Scientist: Let's go through a minibinder against a response regulatory domain from an unclassified Elusimicrobiota bacterium. Domains of this family typically act as phosphorylation-controlled switches in bacterial signalling. The two chains, each numbered from its first residue, are:
Target: MEKKLLVIDDNDEYRGLMLQYFSGKGYIVDAVCSGRQGVEKALLGRPDIIILDAMMPRFSGVEVLRELQVDELTSSIPVLLVSGHAFDDGIKTLFCLEPNCADFLPKSADLAPLHRKIEECLSKW
Starting binder: SYSPAQIATMDLARLKMRKAQAEIDKHYALYMKYGPDSEKGKAAKEEFDFFTNLYKTLEFLLKNVR

Here is the predicted structure of the unmutated complex.
């Protein structure tokens, strides 16, 4: 059964990279450019996992995490936070206090580490 | 009233906000020094924007501690 991946990131290039890579790996991939679109798409599409940009303006990654927690349809979906900037452990600790935050990873052109983390989350979640 | 775990979370968020503010100030100064059309100025603007968003995210966490 094909796994559904939702990408929420306002960076067009990174969204395109993710879409191309994970579609090639056999995922059903939706990609949206804002947190509000992301919450709506999660409710309607019911993805198996979400990849979320932590540092979007206006509707931040943490705000998206909390909005997903409100509805039973989306509250159990694991979320992997990503950022183009290095995280210190204190920041990771704060964000991963949210129960649906599975991990916090750097963005990279090499998507193999992210792919491995997605597979790990899908086997456990 | 807040639990000890909530207080520790708030203290960590406050610490990270202070560090983010220092980065905002630093990159603002670099932006002003090098100007918006230089590579160093453009890089400073990107860092300024990142830490501004981080500051706002941490502020949200502080105001909405669980």
């Amino acid at each position: 059964m094909e796994k559904k991946l939702l990408v929420i990131d306002d960076n067009d290039e990174y969204r395109g990279l993710m879409l191309q890579y994970f579609s090639g790996k056999g995922y059903i991939v939706d990609a949206v450019c804002s947190g509000r679109q992301g919450v709506e798409k999660a409710l309607l599409g019911r993805p198996d996992i979400i990849i979320l940009d932590a540092m979007m303006p206006r509707f931040s990654g943490v705000e998206v995490l909390r909005e997903l927690q409100v509805d039973e349809l989306t509250s159990s979906i694991p979320v992997l936070l990503v950022s183009g900037h290095a995280f210190d452990d204190g920041i990771k600790t704060l964000f991963c206090l949210e129960p649906n935050c599975a991990d916090f990873l750097p963005k990279s052109a090499d998507l193999a580490p992210l792919h491995r983390k997605i597979e790990e989350c899908l086997s456990k979640w | 009233s807040y639990s000890p775990a909530q207080i520790a979370t708030m203290d960590l968020a406050r610490l990270k906000m202070r560090k983010a503010q220092a980065e905002i100030d630093k990159h603002y100064a670099l932006y002003m020094k090098y100007g918006p059309d230089s590579e160093k100025g453009k890089a400073a603007k990107e860092e300024f924007d990142f830490f501004t968003n981080l500051y706002k995210t941490l502020e949200f966490l502080l105001k909405n501690v669980r």
How does the starting design sit on the target?

Colleague: It uses two helices and a short tail. On helix 1, T9, L12 and K16 face the target's G90, I91, L94 and L97, with K16 also in a salt bridge to D88. Helix 2 supplies most of the contact. F50, F51 and L54 lie near the target's M55, H85 and I91, while T57, F60 and L61 cover V62, E63, R66 and F95. In the tail, the binder's R66 sits by the target's own R66 and pairs with E98. All of this, including every effect on binding we discuss, is calculated from modelled structures; no experiment has tested it.

Scientist: Start with T57I. T57 is on helix 2, against the target's S60, V62 and F95. True or false: with this change, the binder no longer binds the target as well as the parent.

Colleague: False; it is predicted to bind about as well, so the parent stays as it is. I57 keeps V62 and F95 and swaps S60 for M55, while the side chain of the binder's N53 hydrogen-bonds to M55's backbone. Probably the added greasy surface only replaces contact that threonine already made.

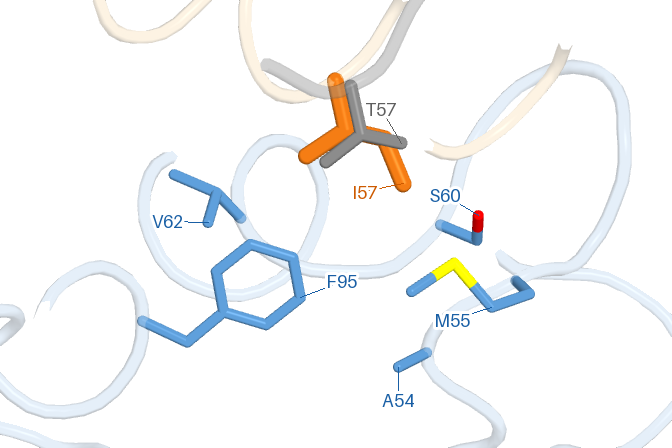
T57I in close-up, with the old side chain gray, the new one orange, and target residues A54, M55, S60, V62 and F95 blue. In every panel, a dashed line is a polar contact in that particular model; the text goes by what most predictions agree on, which may be fewer bonds.

Scientist: Next, T9K. T9 is on helix 1 and rests on the target's L97. Does the change strengthen or weaken the complex?

Colleague: Neither, according to the predictions, and the parent is kept. K9 still rests on L97, perhaps because lysine's long carbon chain can stand in for threonine there. Elsewhere, T57 loses S60 and the binder's R66 loses its salt bridge with E98, yet the ranking hardly moves.

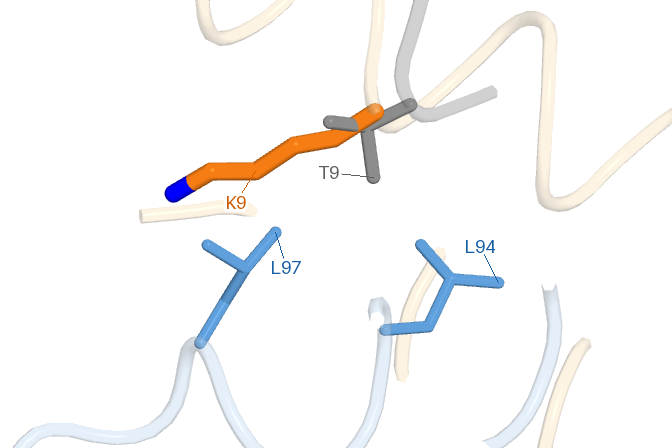
T9K in close-up, with target residues L94 and L97.

Scientist: Now A13I, also on helix 1. A13 makes only slight contact with the target's L94. I wonder if you could help me understand how this change affects recognition of the target.

Colleague: Recognition is predicted to improve, so A13I joins the parent. I13 now sits firmly against L94, although neighbouring L12 gives up its contact with G90. The likely reason is size: isoleucine offers a leucine more nonpolar surface than alanine can.

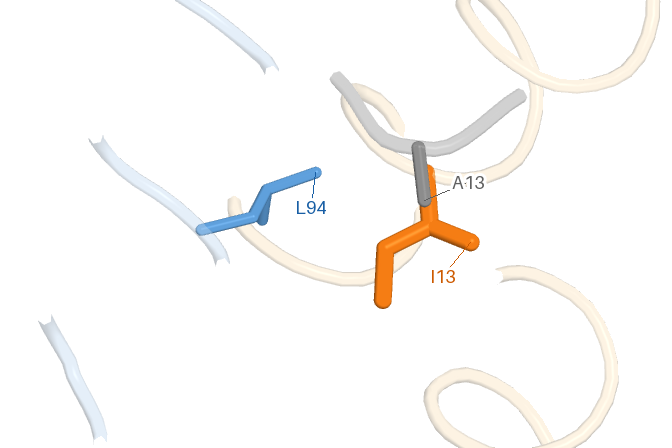
A13I in close-up, with target residue L94.

Scientist: On helix 2, F60 covers the target's V62, E63 and R66. The variant is F60N. True or false: it no longer binds as well as the parent.

Colleague: True; it is predicted to bind less well, and F60 stays. N60 merely brushes E63, and a new contact between L54 and the target's F87 doesn't make up the difference. Asparagine is smaller and polar, so it probably can't replace the broad nonpolar cover of phenylalanine.

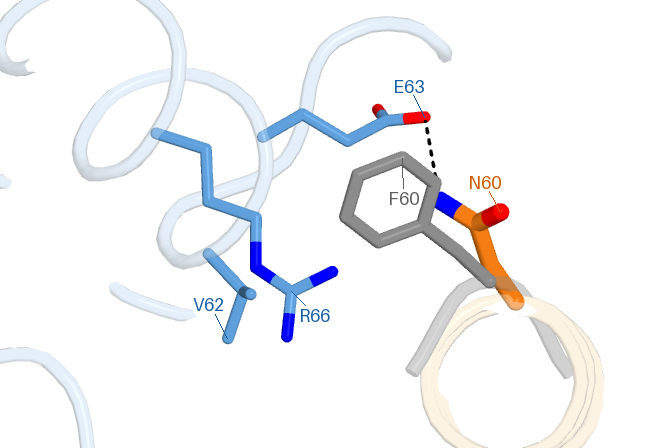
F60N in close-up, with target residues V62, E63 and R66.

Scientist: Then R66Q, in the tail. The binder's R66 lies against the target's R66, a like charge, but it also hydrogen-bonds to Q69 and forms a salt bridge with E98. Does the change strengthen or weaken the complex?

Colleague: It is expected to strengthen it, and the parent now carries both A13I and R66Q. Q66 still lies against the target's R66 but loses the partners at Q69 and E98. My inference is that removing the clash of two positive charges is worth more than the lost salt bridge.

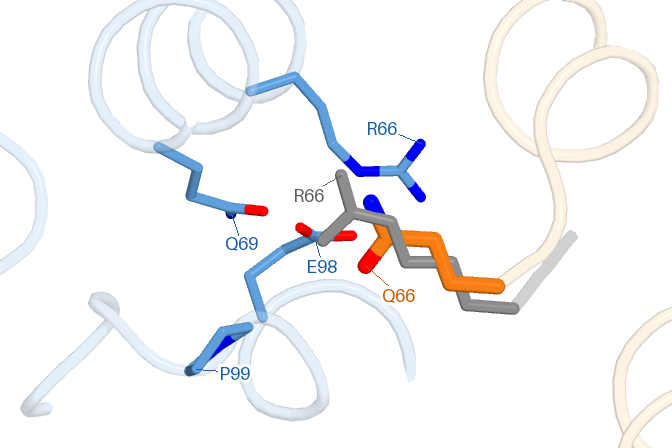
R66Q in close-up, with target residues R66, Q69, E98 and P99.

Scientist: Back on helix 2, F50 in the current parent touches the target's M55, H85 and F87. I wonder if you could help me understand what F50L does to recognition.

Colleague: Recognition suffers badly in the predictions, so F50 remains. L50 keeps H85 but loses M55 and F87, although L54 picks up F87. Leucine is nonpolar too, so greasiness alone doesn't seem to be enough; the size and aromatic ring of phenylalanine probably matter.

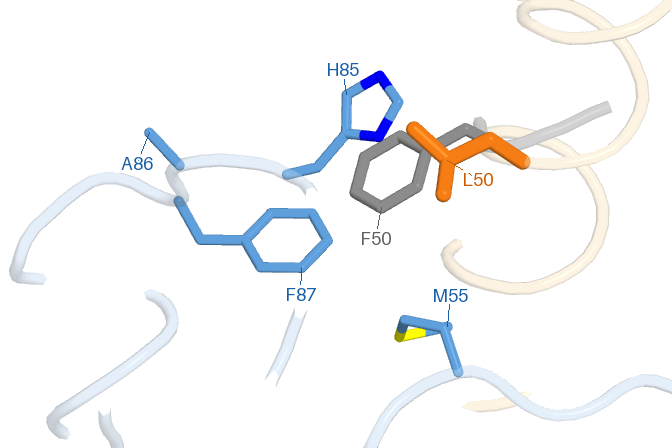
F50L in close-up, with target residues M55, H85, A86 and F87.

Scientist: Position 9 again, this time T9F. In this parent T9 has only light contact with the target's L94 and L97. True or false: the variant no longer binds as well as the parent.

Colleague: True; the modelled binding is worse, and T9 is retained. Yet F9 sits squarely against both leucines, so the contacts point the other way and don't explain the result. More contact is not always a better ranking.

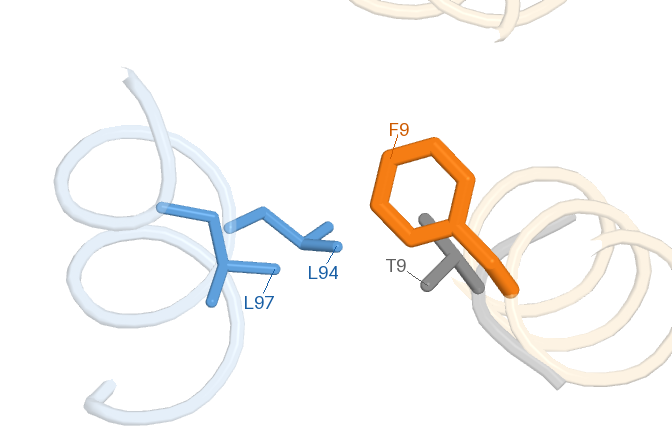
T9F in close-up, with target residues L94 and L97.

Scientist: N53, on helix 2, sits against the target's M55, and its side chain hydrogen-bonds to the backbone of M56. Does N53L strengthen or weaken the complex?

Colleague: It is predicted to do neither, and N53 stays. L53 gives up the hydrogen bond and spreads over M55, M56 and P57, while T57 loses S60. Plausibly the nonpolar contact gained offsets the polar one lost.

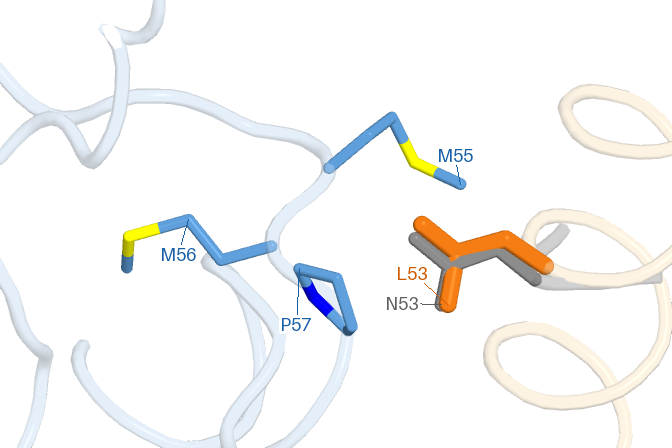
N53L in close-up, with target residues M55, M56 and P57.

Scientist: What about N53D, at the same place and with the same contacts to lose? I wonder how it affects recognition.

Colleague: Recognition looks essentially the same in the predictions, and again the parent is unchanged. D53 has no hydrogen bond to M56 and only grazes M55. With N53L also neutral, that hydrogen bond probably contributes little to the ranking.

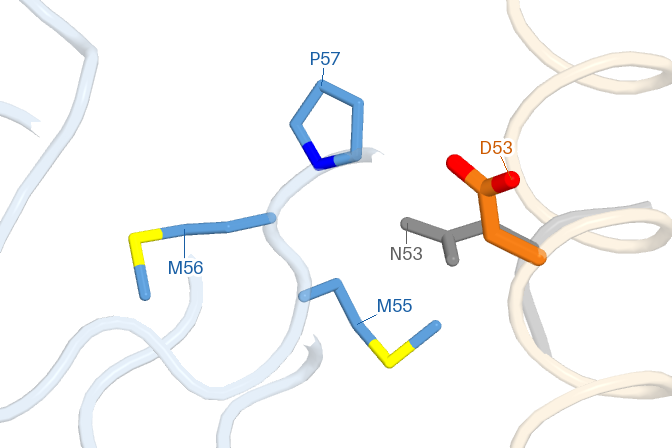
N53D in close-up, with target residues M55, M56 and P57.

Scientist: Now F60L, where F60 covers V62, E63 and R66 of the target. True or false: the variant no longer binds as well as the parent.

Colleague: True, and the predicted loss is large, so F60 is kept. L60 holds only E63. Nearby, L54 gains F87, L61 gains L94 and N64 packs against the target's R66, but N64's backbone hydrogen bond to that R66 disappears, as do T57's contact with S60 and Q66's with R66. Since leucine fails here as well as asparagine, the larger aromatic side chain is probably what the site needs.

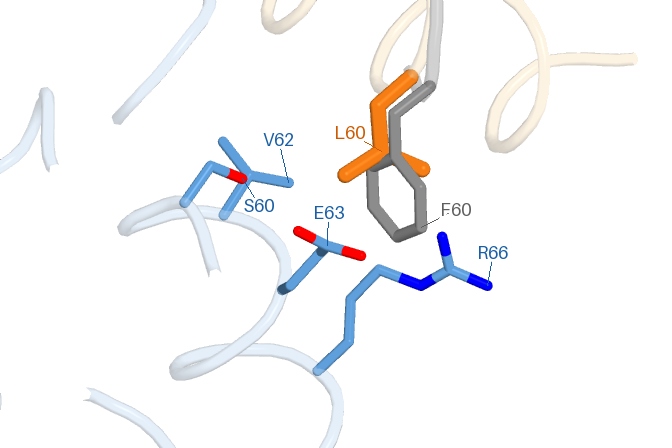
F60L in close-up, with target residues S60, V62, E63 and R66.

Scientist: On helix 1, L12 rests on the target's L94. Does L12S strengthen or weaken the complex?

Colleague: It is predicted to weaken it, and the parent keeps L12. S12 has no lasting contact with the target, and K16 loses its salt bridge with D88, though L61 gains L94. Serine is small and polar, so it likely leaves L94 without a nonpolar partner at this position.

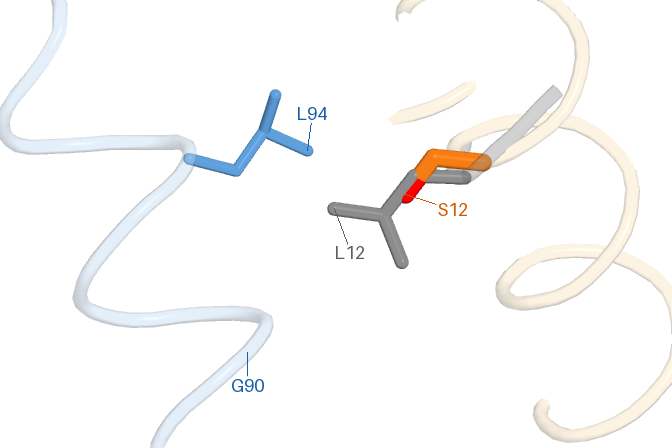
L12S in close-up, with target residues G90 and L94.

Scientist: F51, on helix 2, makes slight contact with the target's H85. I wonder if you could help me understand how F51S affects recognition.

Colleague: Recognition suffers in the predictions, so F51 stays. S51 no longer reaches the target in any steady way. Losing a large aromatic group may be part of it, but so light a contact doesn't fully account for the drop.

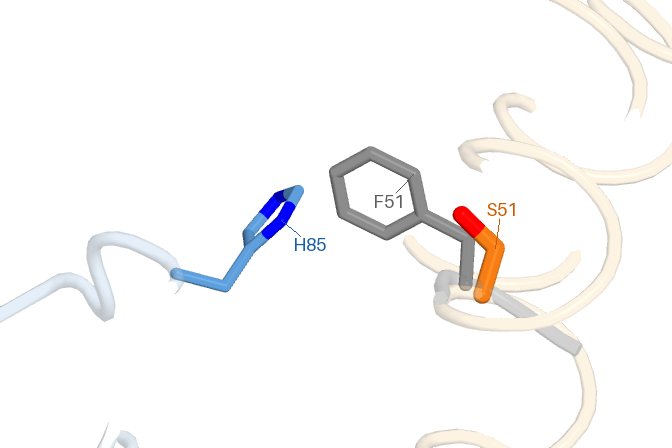
F51S in close-up, with target residue H85.

Scientist: Return to L12, against L94, with L12A. True or false: the variant no longer binds as well as the parent.

Colleague: True; weaker binding is predicted, and L12 is retained. A12 makes no steady contact with the target. Alanine is nonpolar, so polarity can't be the whole story behind L12S either; the missing bulk probably counts in both.

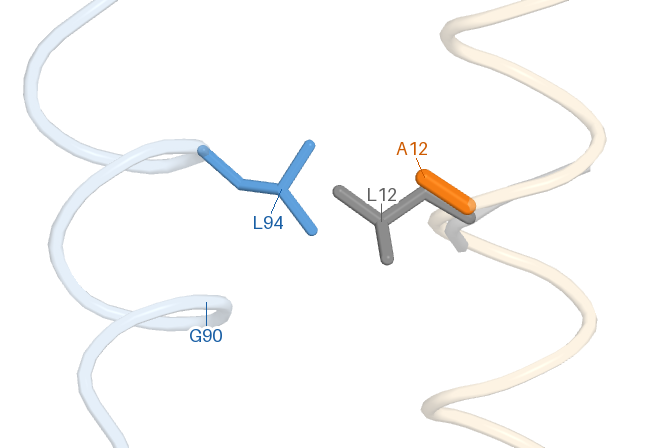
L12A in close-up, with target residues G90 and L94.

Scientist: L61, on helix 2, sits against the target's V62 and F95. Does L61N strengthen or weaken the complex?

Colleague: It is expected to weaken it greatly, and L61 stays. The model doesn't settle on a trustworthy placement for this variant, so there are no new contacts to interpret. A likely reason is that a polar amide is a poor match for valine and phenylalanine.

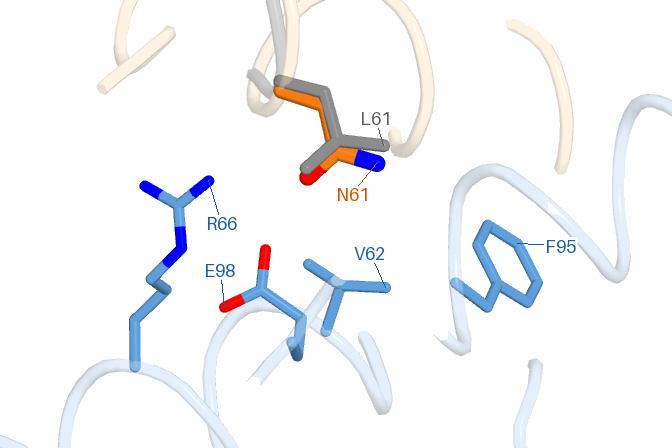
L61N laid onto the earlier design's pose, with target residues V62, R66, F95 and E98.

Scientist: F50 still touches M55, H85 and F87 of the target. I wonder what F50R does to recognition.

Colleague: Recognition is predicted to suffer severely, and the parent keeps F50. Here too the modelled placement is too uncertain to read contacts from. Putting a positive charge where an aromatic ring met largely nonpolar neighbours is the probable problem.

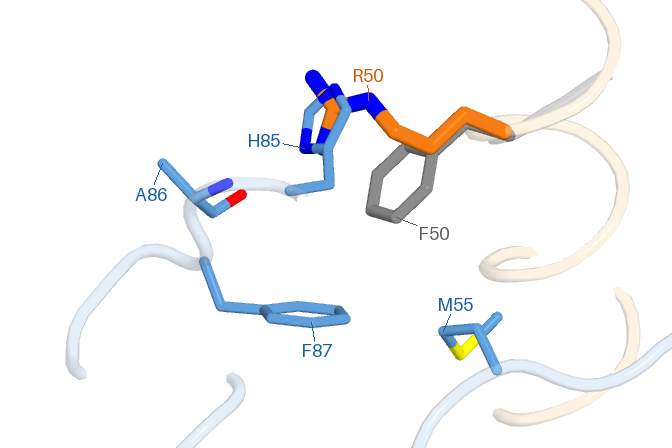
F50R laid onto the earlier design's pose, with target residues M55, H85, A86 and F87.

Scientist: And F50Q, which is polar but uncharged, with the same three contacts at stake? True or false: it no longer binds as well as the parent.

Colleague: True; the predictions rank it lower, so F50 remains. Q50 keeps H85 and loses M55 and F87, while L54 gains F87. That is the same contact pattern as F50L, which suggests that neither chain replaces the aromatic ring.

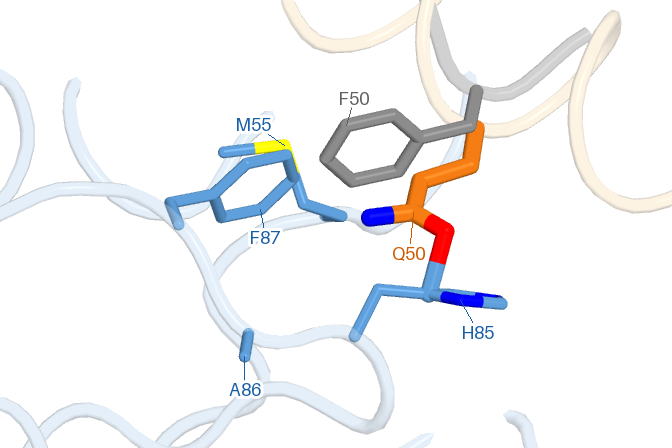
F50Q in close-up, with target residues M55, H85, A86 and F87.

Scientist: K16, on helix 1, forms a salt bridge with the target's D88 and lies against G90 and I91. Does K16E strengthen or weaken the complex?

Colleague: It is predicted to strengthen it, so K16E joins the parent. E16 keeps G90 and I91 but brings a like charge near D88, which should be unfavourable by itself. Meanwhile the binder's K19 forms a salt bridge with D88 and L12 gains T93. Those may compensate, but the contacts don't clearly explain the gain.

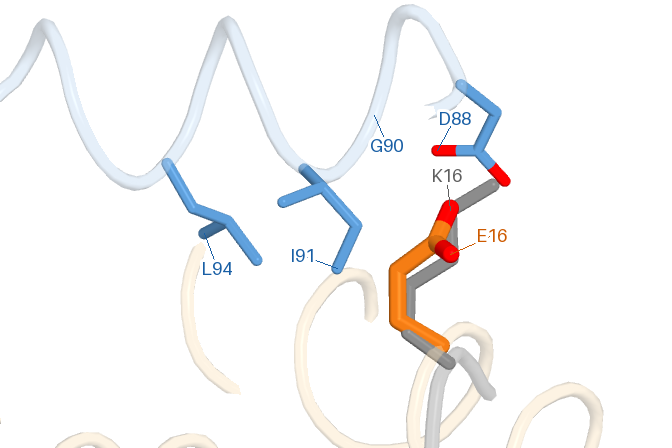
K16E in close-up, with target residues D88, G90, I91 and L94.

Scientist: So which design comes out on top overall?

Colleague: The one carrying A13I, R66Q and K16E, predicted to be far better than the start, with a confidently modelled interface.
Final binder: SYSPAQIATMDLIRLEMRKAQAEIDKHYALYMKYGPDSEKGKAAKEEFDFFTNLYKTLEFLLKNVQ

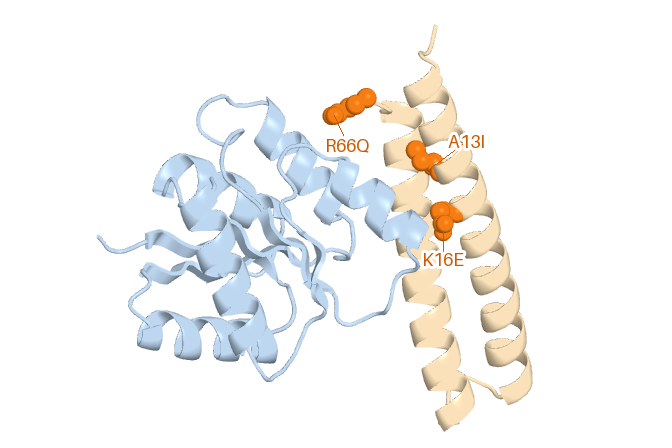
The whole final complex, with the target pale blue, the binder pale orange, and the side chains that differ from the start as orange spheres.

Scientist: What does this target seem to want from a binder?

Colleague: Above all, the predictions favor large nonpolar side chains on helix 2. Phenylalanine is best at 50, by M55, H85 and F87, and at 60, by V62, E63 and R66; every replacement tried at either position ranks lower. Leucine suits 61, against V62 and F95, where asparagine does badly. F51 is also worth keeping, though its contacts explain that less well.

On helix 1, the predictions favor leucine at 12 and isoleucine at 13, both against L94. Bulk isn't welcome everywhere, though: at 9, threonine and lysine rank alike, while phenylalanine ranks lower. Positions 53 and 57 tolerate the changes tried.

As for charge, an uncharged glutamine at 66 is favored over arginine beside the target's R66. Glutamate at 16 is favored over lysine, but with D88 so close, I'd treat that as a result for this design rather than a general rule. The main things to avoid are small or polar replacements at 12, 60 and 61, and anything but phenylalanine among the side chains tried at 50.